The target was a DUF6082 family protein from Streptomyces, possibly a single domain of it, and the binding site lay mostly on its helices. The binder was a 79-residue minibinder.

Target sequence: MSTIEDADPPRRRHYLFANAMYTNALRAHHVGVVNPEELHGHLRVLCRNAIFRDYWEATRPHRASLKDDSEEGRVGQMMDALIHDLDEADTEEWWVVGEPPAE

Starting binder sequence: MAKFFLDEKDLKRLLKILKKEFHGNKDMVEQAEIMVKLMKKVMKKLSPEEKKEDRKQWGELYEAAMEWQEEQEKKKRAR

Folding the sequences together gives this model.
Amino acid sequence: MSTIEDADPPRRRHYLFANAMYTNALRAHHVGVVNPEELHGHLRVLCRNAIFRDYWEATRPHRASLKDDSEEGRVGQMMDALIHDLDEADTEEWWVVGEPPAE
Amino acid sequence: MAKFFLDEKDLKRLLKILKKEFHGNKDMVEQAEIMVKLMKKVMKKLSPEEKKEDRKQWGELYEAAMEWQEEQEKKKRAR
């Protein structure tokens, strides 16, 4: 939480909001309110949000100690994959409008 | 005093403030509405210890939102 506490007041509010969105989805899955497919859908919507993506990168050092096989660790990997896939889609769409890649 | 428990009126107030802050960002407004609805379902199923942590998180967000609103009101009076 030190990253959130050190942020400027506007950024701190945005991080608190983003953190609430993320942890709420995790808790919903943990208690069975959402299934894995629903969790993935919620996370995908979050990943399209610029404020959430800033929060996600700002908190990466705090997640570095999570075990790969833990629930939170696995969801974190899912988040990284979703962001990566969305970034690739944006790049591919740019190329179609602009110039084709070199052969 | 830190707000320990948010009732329905507190949640409506929080949501109104968040919608005002993110006025030009429809994605954030929609996410705030979804967040509150989902939180209500989750809270009913949390253990007592999990409820305490969840209430602390929501209380922090509520206080930050209230501080933002006060800052906006002060800016209006200062103009």
């Amino acid at each position: 939480m030190s990253t959130i506490e050190d942020a400027d007041p506007p950024r701190r509010r945005h991080y608190l909001f983003a953190n609430a969105m993320y942890t709420n989805a995790l808790r919903a899955h943990h208690v069975g309110v959402v299934n894995p497919e629903e969790l993935h859908g919620h996370l995908r919507v979050l990943c399209r949000n610029a404020i959430f993506r800033d929060y996600w990168e700002a908190t990466r050092p705090h997640r570095a100690s999570l075990k790969d096989d833990s629930e939170e660790g696995r969801v974190g990997q899912m988040m990284d994959a979703l962001i990566h896939d969305l970034d690739e889609a944006d790049t591919e769409e740019w190329w179609v409008v602009g110039e084709p890649p070199a052969e | 005093m830190a707000k320990f428990f948010l009732d329905e009126k507190d949640l409506k107030r929080l949501l109104k403030i968040l919608k005002k802050e993110f006025h030009g960002n429809k994605d954030m407004v929609e996410q705030a509405e979804i967040m509150v609805k989902l939180m209500k379902k989750v809270m009913k199923k949390l253990s007592p210890e999990e409820k305490k942590e969840d209430r602390k998180q929501w209380g922090e967000l509520y206080e930050a939102a209230m501080e933002w609103q006060e800052e906006q009101e002060k800016k209006k009076r200062a103009r």

The site ran from target R12 to V31, through loop residues V33 and V34, to the stretch from H42 to I51. All structures and binding outcomes described here were computed, and none was measured. Each trial was compared with the parent sequence, the best design up to that point. Residues belong to the binder unless marked as the target's.

Trial 1 combined M28S, L38T, V42M and W68H. M28 had rested on target F17 and I51, L38 on target N24 and A28, V42 on target R27 and A28, and W68 on target R13. Predicted affinity after these edits was reduced. S28 hydrogen-bonded to target N49, H68 bonded to target R13 and M42 reached target V31, but T38 only grazed its neighbors. Weaker packing at 28 or 38 may have outweighed the new bonds.

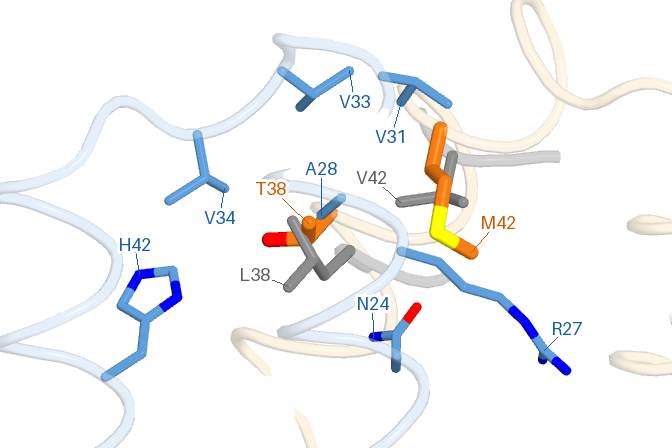
V42M and L38T near target N24, R27, A28 and V31, with old side chains gray, new ones orange and target residues blue. Throughout, dashed lines are the polar contacts of just the one model drawn; some don't hold up in repeat predictions, and the text doesn't count them.

Trial 2 introduced E21K, F22Y and M28E. E21 had formed a salt bridge with target R13 and a hydrogen bond with target H14, while F22 and M28 covered target F17 and I51. Here the edits sharply lowered predicted binding. The binder shifted, K21 and E28 made little contact, and Y22 retained only target F17. Placing a positive charge beside arginine and a negative one near a hydrophobic patch were both plausible costs.

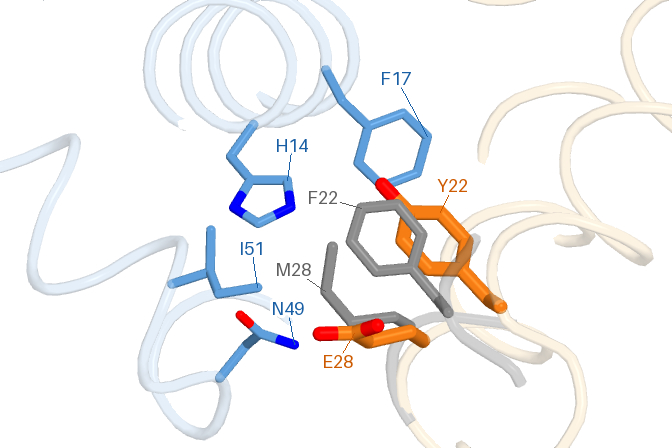
F22Y and M28E with target H14, F17, N49 and I51.

Trial 3 made F4V, E21A, G24D and D27Q. Apart from E21, paired with target R13 and H14, only D27 had approached the target, brushing its N49. Compared with the parent sequence, this set was predicted to reduce affinity. A21, V4 and D24 had no stable partners, and Q27 skimmed target R48 and N49. Removal of the E21 salt bridge was a likely contributor.

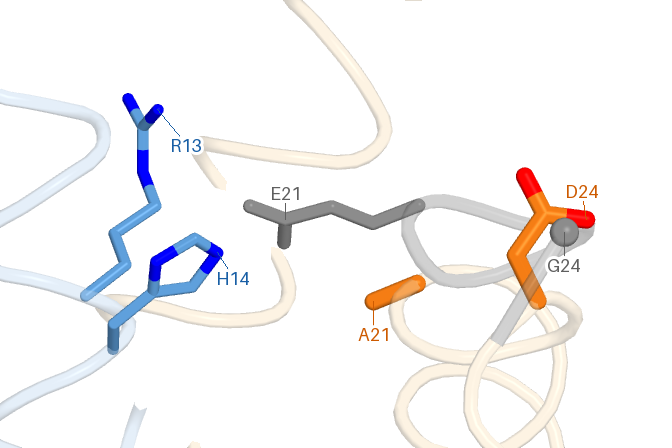
E21A and G24D with target R13 and H14.

Trial 4 tested W68H alone, replacing the helix 3 tryptophan that lay against target R13. As a result, predicted affinity was gained, and the edit was carried forward. H68 kept the packing and added a hydrogen bond to that arginine, suggesting that a smaller, polar ring suited it better. The loss in trial 1 therefore probably arose from the other edits.

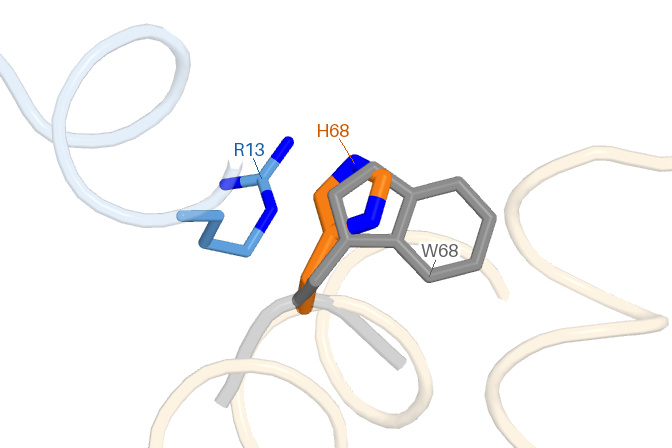
W68H beside target R13.

Trial 5 made A32G in helix 2, where the alanine had touched target F17. Predicted affinity after this edit was greatly reduced. G32 hardly reached the ring, and L38 and M39 lost their packing on target N24. Removing the methyl group probably left a gap, and glycine may also have loosened the helix.

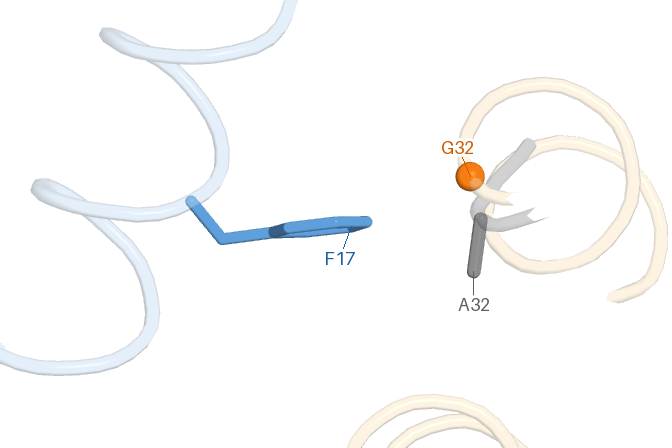
A32G beside target F17.

Trial 6 combined F22L, D27S and K45E. F22 had lain on target H14 and F17, D27 had hydrogen-bonded to target N49, and K45 had spanned target V31 and V33. Here modelled binding fell steeply. The binder moved on the target, L22 lost target F17, S27 lost the hydrogen bond, and E45 kept only target V31. With three separate contacts weakened, no single cause could be assigned.

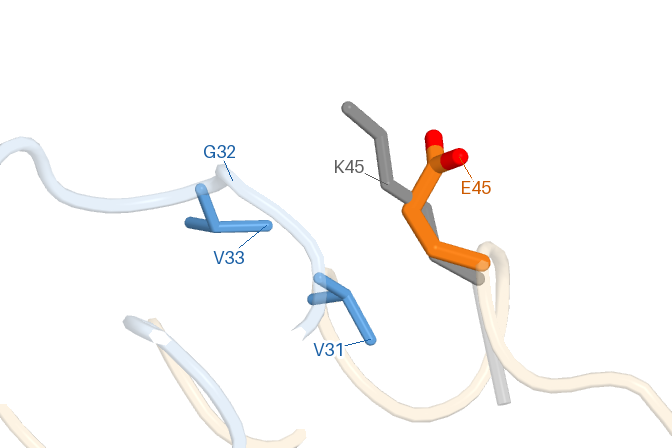
K45E with target V31, G32 and V33.

Trial 7 made Q31N, shortening a helix 2 side chain that had leaned on target M21. Relative to the parent sequence, the edit was predicted to reduce affinity substantially. N31 still met target M21 and added target V45 and L46, but L38 left target N24 and E50 lost its salt bridge to target R27. The shorter amide may have changed how the binder sat, at the expense of distant contacts.

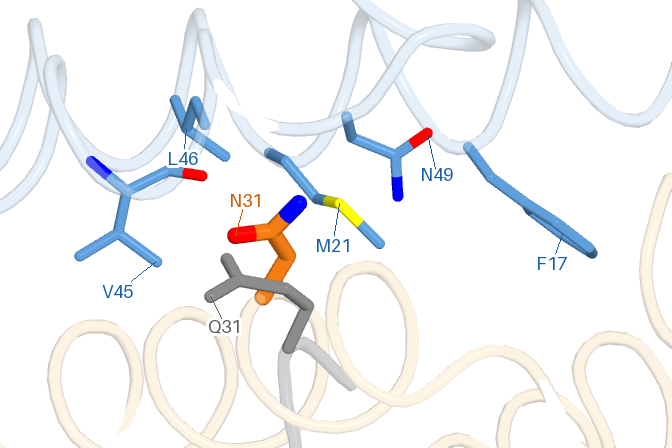
Q31N with target F17, M21, V45, L46 and N49.

Trial 8 introduced Q31M, K45S, L61Y and H68E. The original residues had contacted, respectively, target M21, target V31 and V33, target L16 and F17, and target R13. As a result of these edits, much predicted affinity was lost. M31 and Y61 touched more of the target and E68 formed a salt bridge with target R13, but S45 lost target V33. M35, L38 and M39 also gave up packing around target A20 and N24, so the larger side chains may have unseated helix 2.

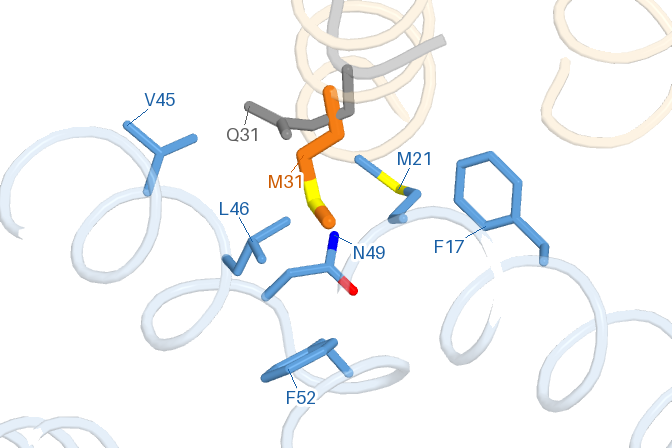
Q31M with target F17, M21, V45, L46, N49 and F52.

Trial 9 made D27N, M35W and K45Q. D27 had bonded to target N49, K45 had covered target V31 and V33, and M35 had nestled among target F17, A20 and M21. Predicted affinity after these edits was much reduced. N27 kept its bond and W35 added one to the backbone of target A20, whereas Q45 and V42 both lost target V33. A rigid indole may have fitted less well than flexible methionine, although that edit was not isolated.

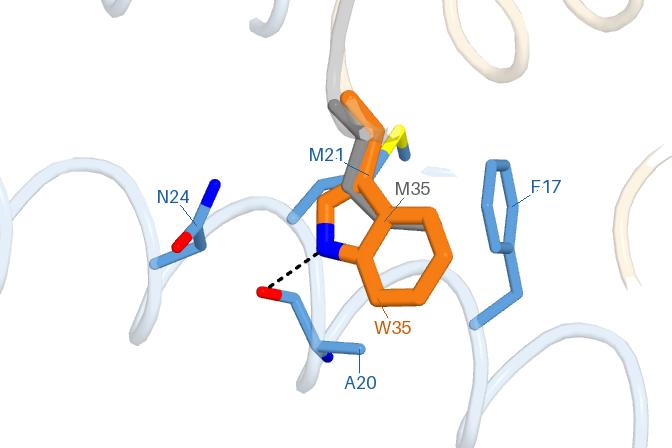
M35W with target F17, A20, M21 and N24.

Trial 10 tested L38Y, at a helix 2 position that had contacted target N24 and A28. Here the edit lowered predicted binding. Y38 reached target V33 and V34 and hydrogen-bonded to target H42, but it left target N24, and the M35 backbone bond to that residue disappeared. Together with the threonine in trial 1, this suggested that leucine's size and shape suited the space.

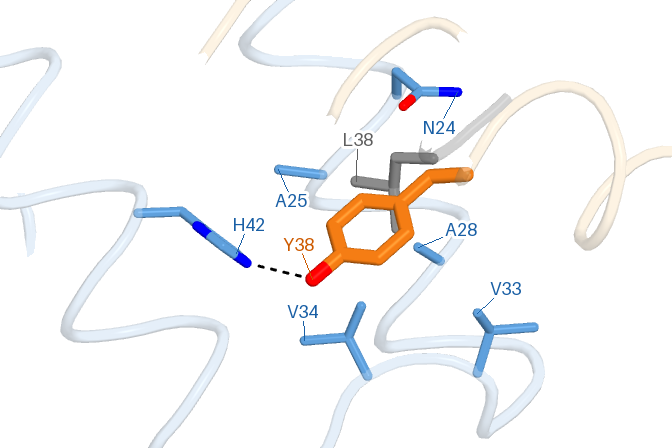
L38Y with target N24, A28, V33, V34 and H42.

Trial 11 made Q57R in helix 3, where glutamine had hydrogen-bonded to target N19 and T23. Compared with the parent sequence, the edit was predicted to leave affinity about the same, and it was not retained. R57 packed against both residues and brought its positive charge near target R27. The packing may have offset the lost bonds and any repulsion.

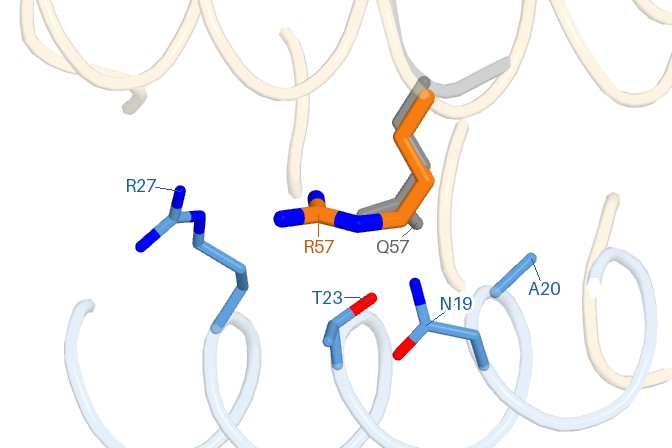
Q57R with target N19, A20, T23 and R27.

Trial 12 combined V42P, E50M, E53D and E60R. V42 had touched target R27, A28 and V33, both E50 and E53 had formed salt bridges with target R27, and E60 had rested on target L16. As a result of these edits, predicted affinity was lost. R60 paired with target E5 and M50 packed on target R27 and H30, but both salt bridges to the arginine were gone and P42 made no lasting contact. Proline may also have distorted helix 2.

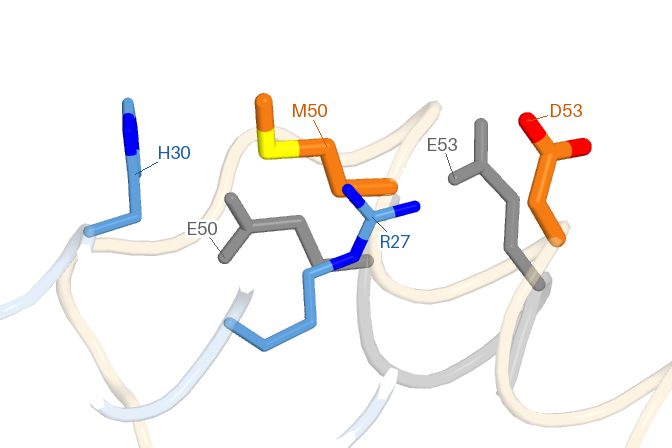
E50M and E53D with target R27 and H30.

Trial 13 introduced I34Q, A65L and Q72M. I34 had only brushed target H42, A65 had just reached target R13, and Q72 had no regular partner. Predicted affinity after these edits was improved, and all three joined H68 in the parent sequence. L65 still only grazed target R13, while Q34 and M72 made no stable contact. E21 recovered a hydrogen bond to target H14, but the contacts did not otherwise explain the gain.

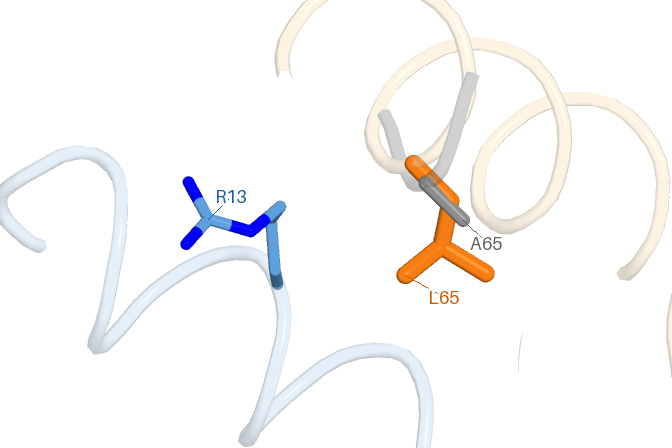
A65L beside target R13.

Trial 14 made F22D, Q31N, L46A and L61A. F22 had lain on target H14 and F17, Q31 on target M21, loop residue L46 on target R27, and L61 on target L16 and F17. Here the edits markedly lowered predicted binding. D22 bonded to target H14, N31 turned to target V45 and L46, A46 left the arginine, and A61 kept its partners. Both position 22 and M35 lost target F17, and uncovering that ring was a likely cost.

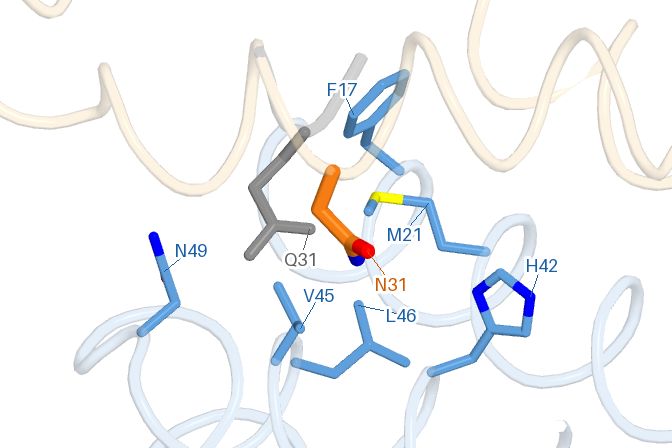
Q31N with target F17, M21, H42, V45, L46 and N49.

Trial 15 combined D27Q, M28S, Q31N and W58F. D27 had no stable contact in this parent, M28 had covered target F17 and I51, Q31 had met target M21, and W58 had lain on target A20 and N24. Against the parent sequence, the set was predicted to enhance affinity, and all four edits were kept. S28 and N31 both hydrogen-bonded to target N49, Q27 bonded to the backbone of target R48, and F58 preserved the tryptophan's contacts. The three helix 2 edits had each appeared in losing trials, so they may have worked as a polar cluster, although F58 or the changed parent could also have contributed.

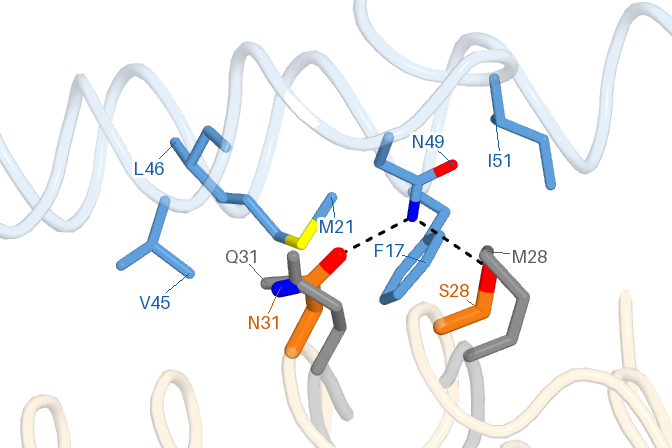
Q31N and M28S with target F17, M21, N49 and I51.

Trial 16 tested E53D alone, shortening a helix 3 glutamate that had formed a salt bridge with target R27. As a result, predicted affinity was neither clearly gained nor lost, and the parent sequence stood. D53 scarcely reached the arginine. That bridge appeared dispensable, probably because E50 and D54 remained to pair with the same charge.

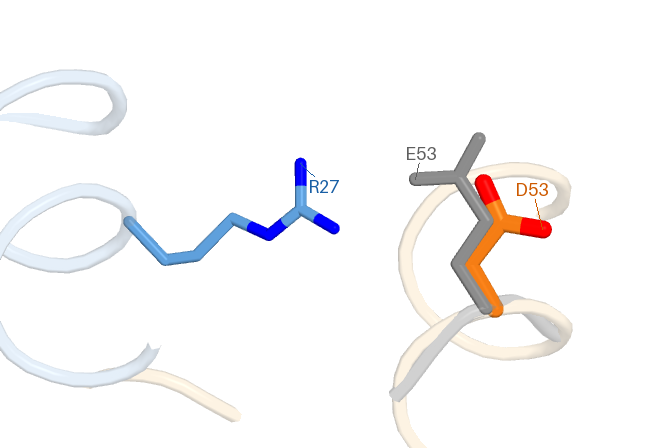
E53D beside target R27.

Trial 17 introduced F22W, Q27L, N31S and M35K. F22 had contacted target H14, F17 and I51, Q27 and N31 had bonded to target R48 and N49, and M35 had packed on target F17, A20, M21 and N24. Predicted affinity after these edits was severely reduced. W22 kept target F17 and I51, but L27 and S31 lost their partners, S28 lost its bond, and K35 only skimmed target M21. Dismantling the polar cluster and putting a charge on a hydrophobic surface probably both mattered.

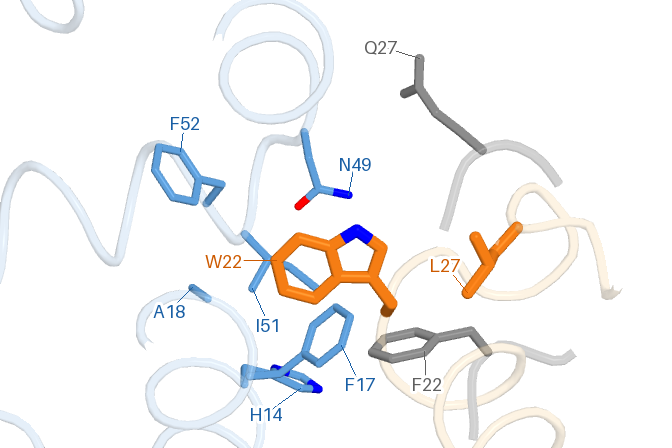
F22W and Q27L with target H14, F17, N49 and I51, the old binder being overlaid on the new pose.

The best design was that of trial 15, carrying D27Q, M28S, Q31N, I34Q, W58F, A65L, H68 in place of W68, and Q72M. It was predicted to bind far better than the starting design, with a confidently modelled interface.

Final binder sequence: MAKFFLDEKDLKRLLKILKKEFHGNKQSVENAEQMVKLMKKVMKKLSPEEKKEDRKQFGELYEALMEHQEEMEKKKRAR

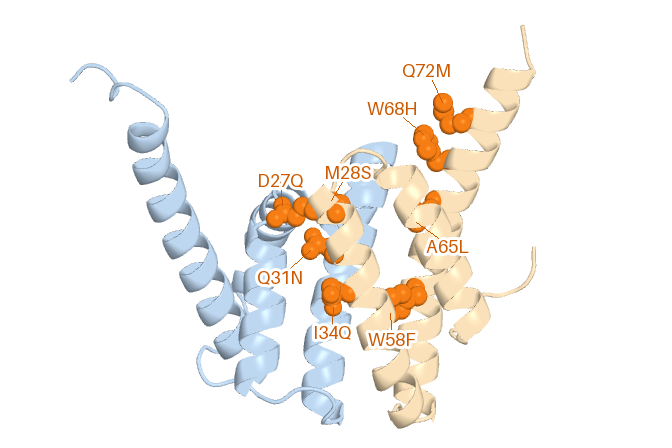
The final complex, with the target pale blue, the binder pale orange and side chains that differ from the start as orange spheres.

Overall, the predictions favored hydrophobic cover of target F17, A20 and M21 by L18, F22, A32, M35, F58 and L61. Glycine at 32 and tyrosine at 38 were disfavored individually, and leucine at 38 appeared well matched to target N24 and A28. Every design that replaced F22, M35, V42 or K45 fared worse, though always with other edits present. Target R13 was best served by glutamate at 21 and histidine at 68, and target R27 by acidic residues at 50 and 54, with position 53 more tolerant. Near target R48 and N49, the predictions favored Q27, S28 and N31 together, rather than N31 alone. They argued against charges on the hydrophobic center, proline in helix 2, and larger side chains that added local contacts while disturbing the packing around target N24.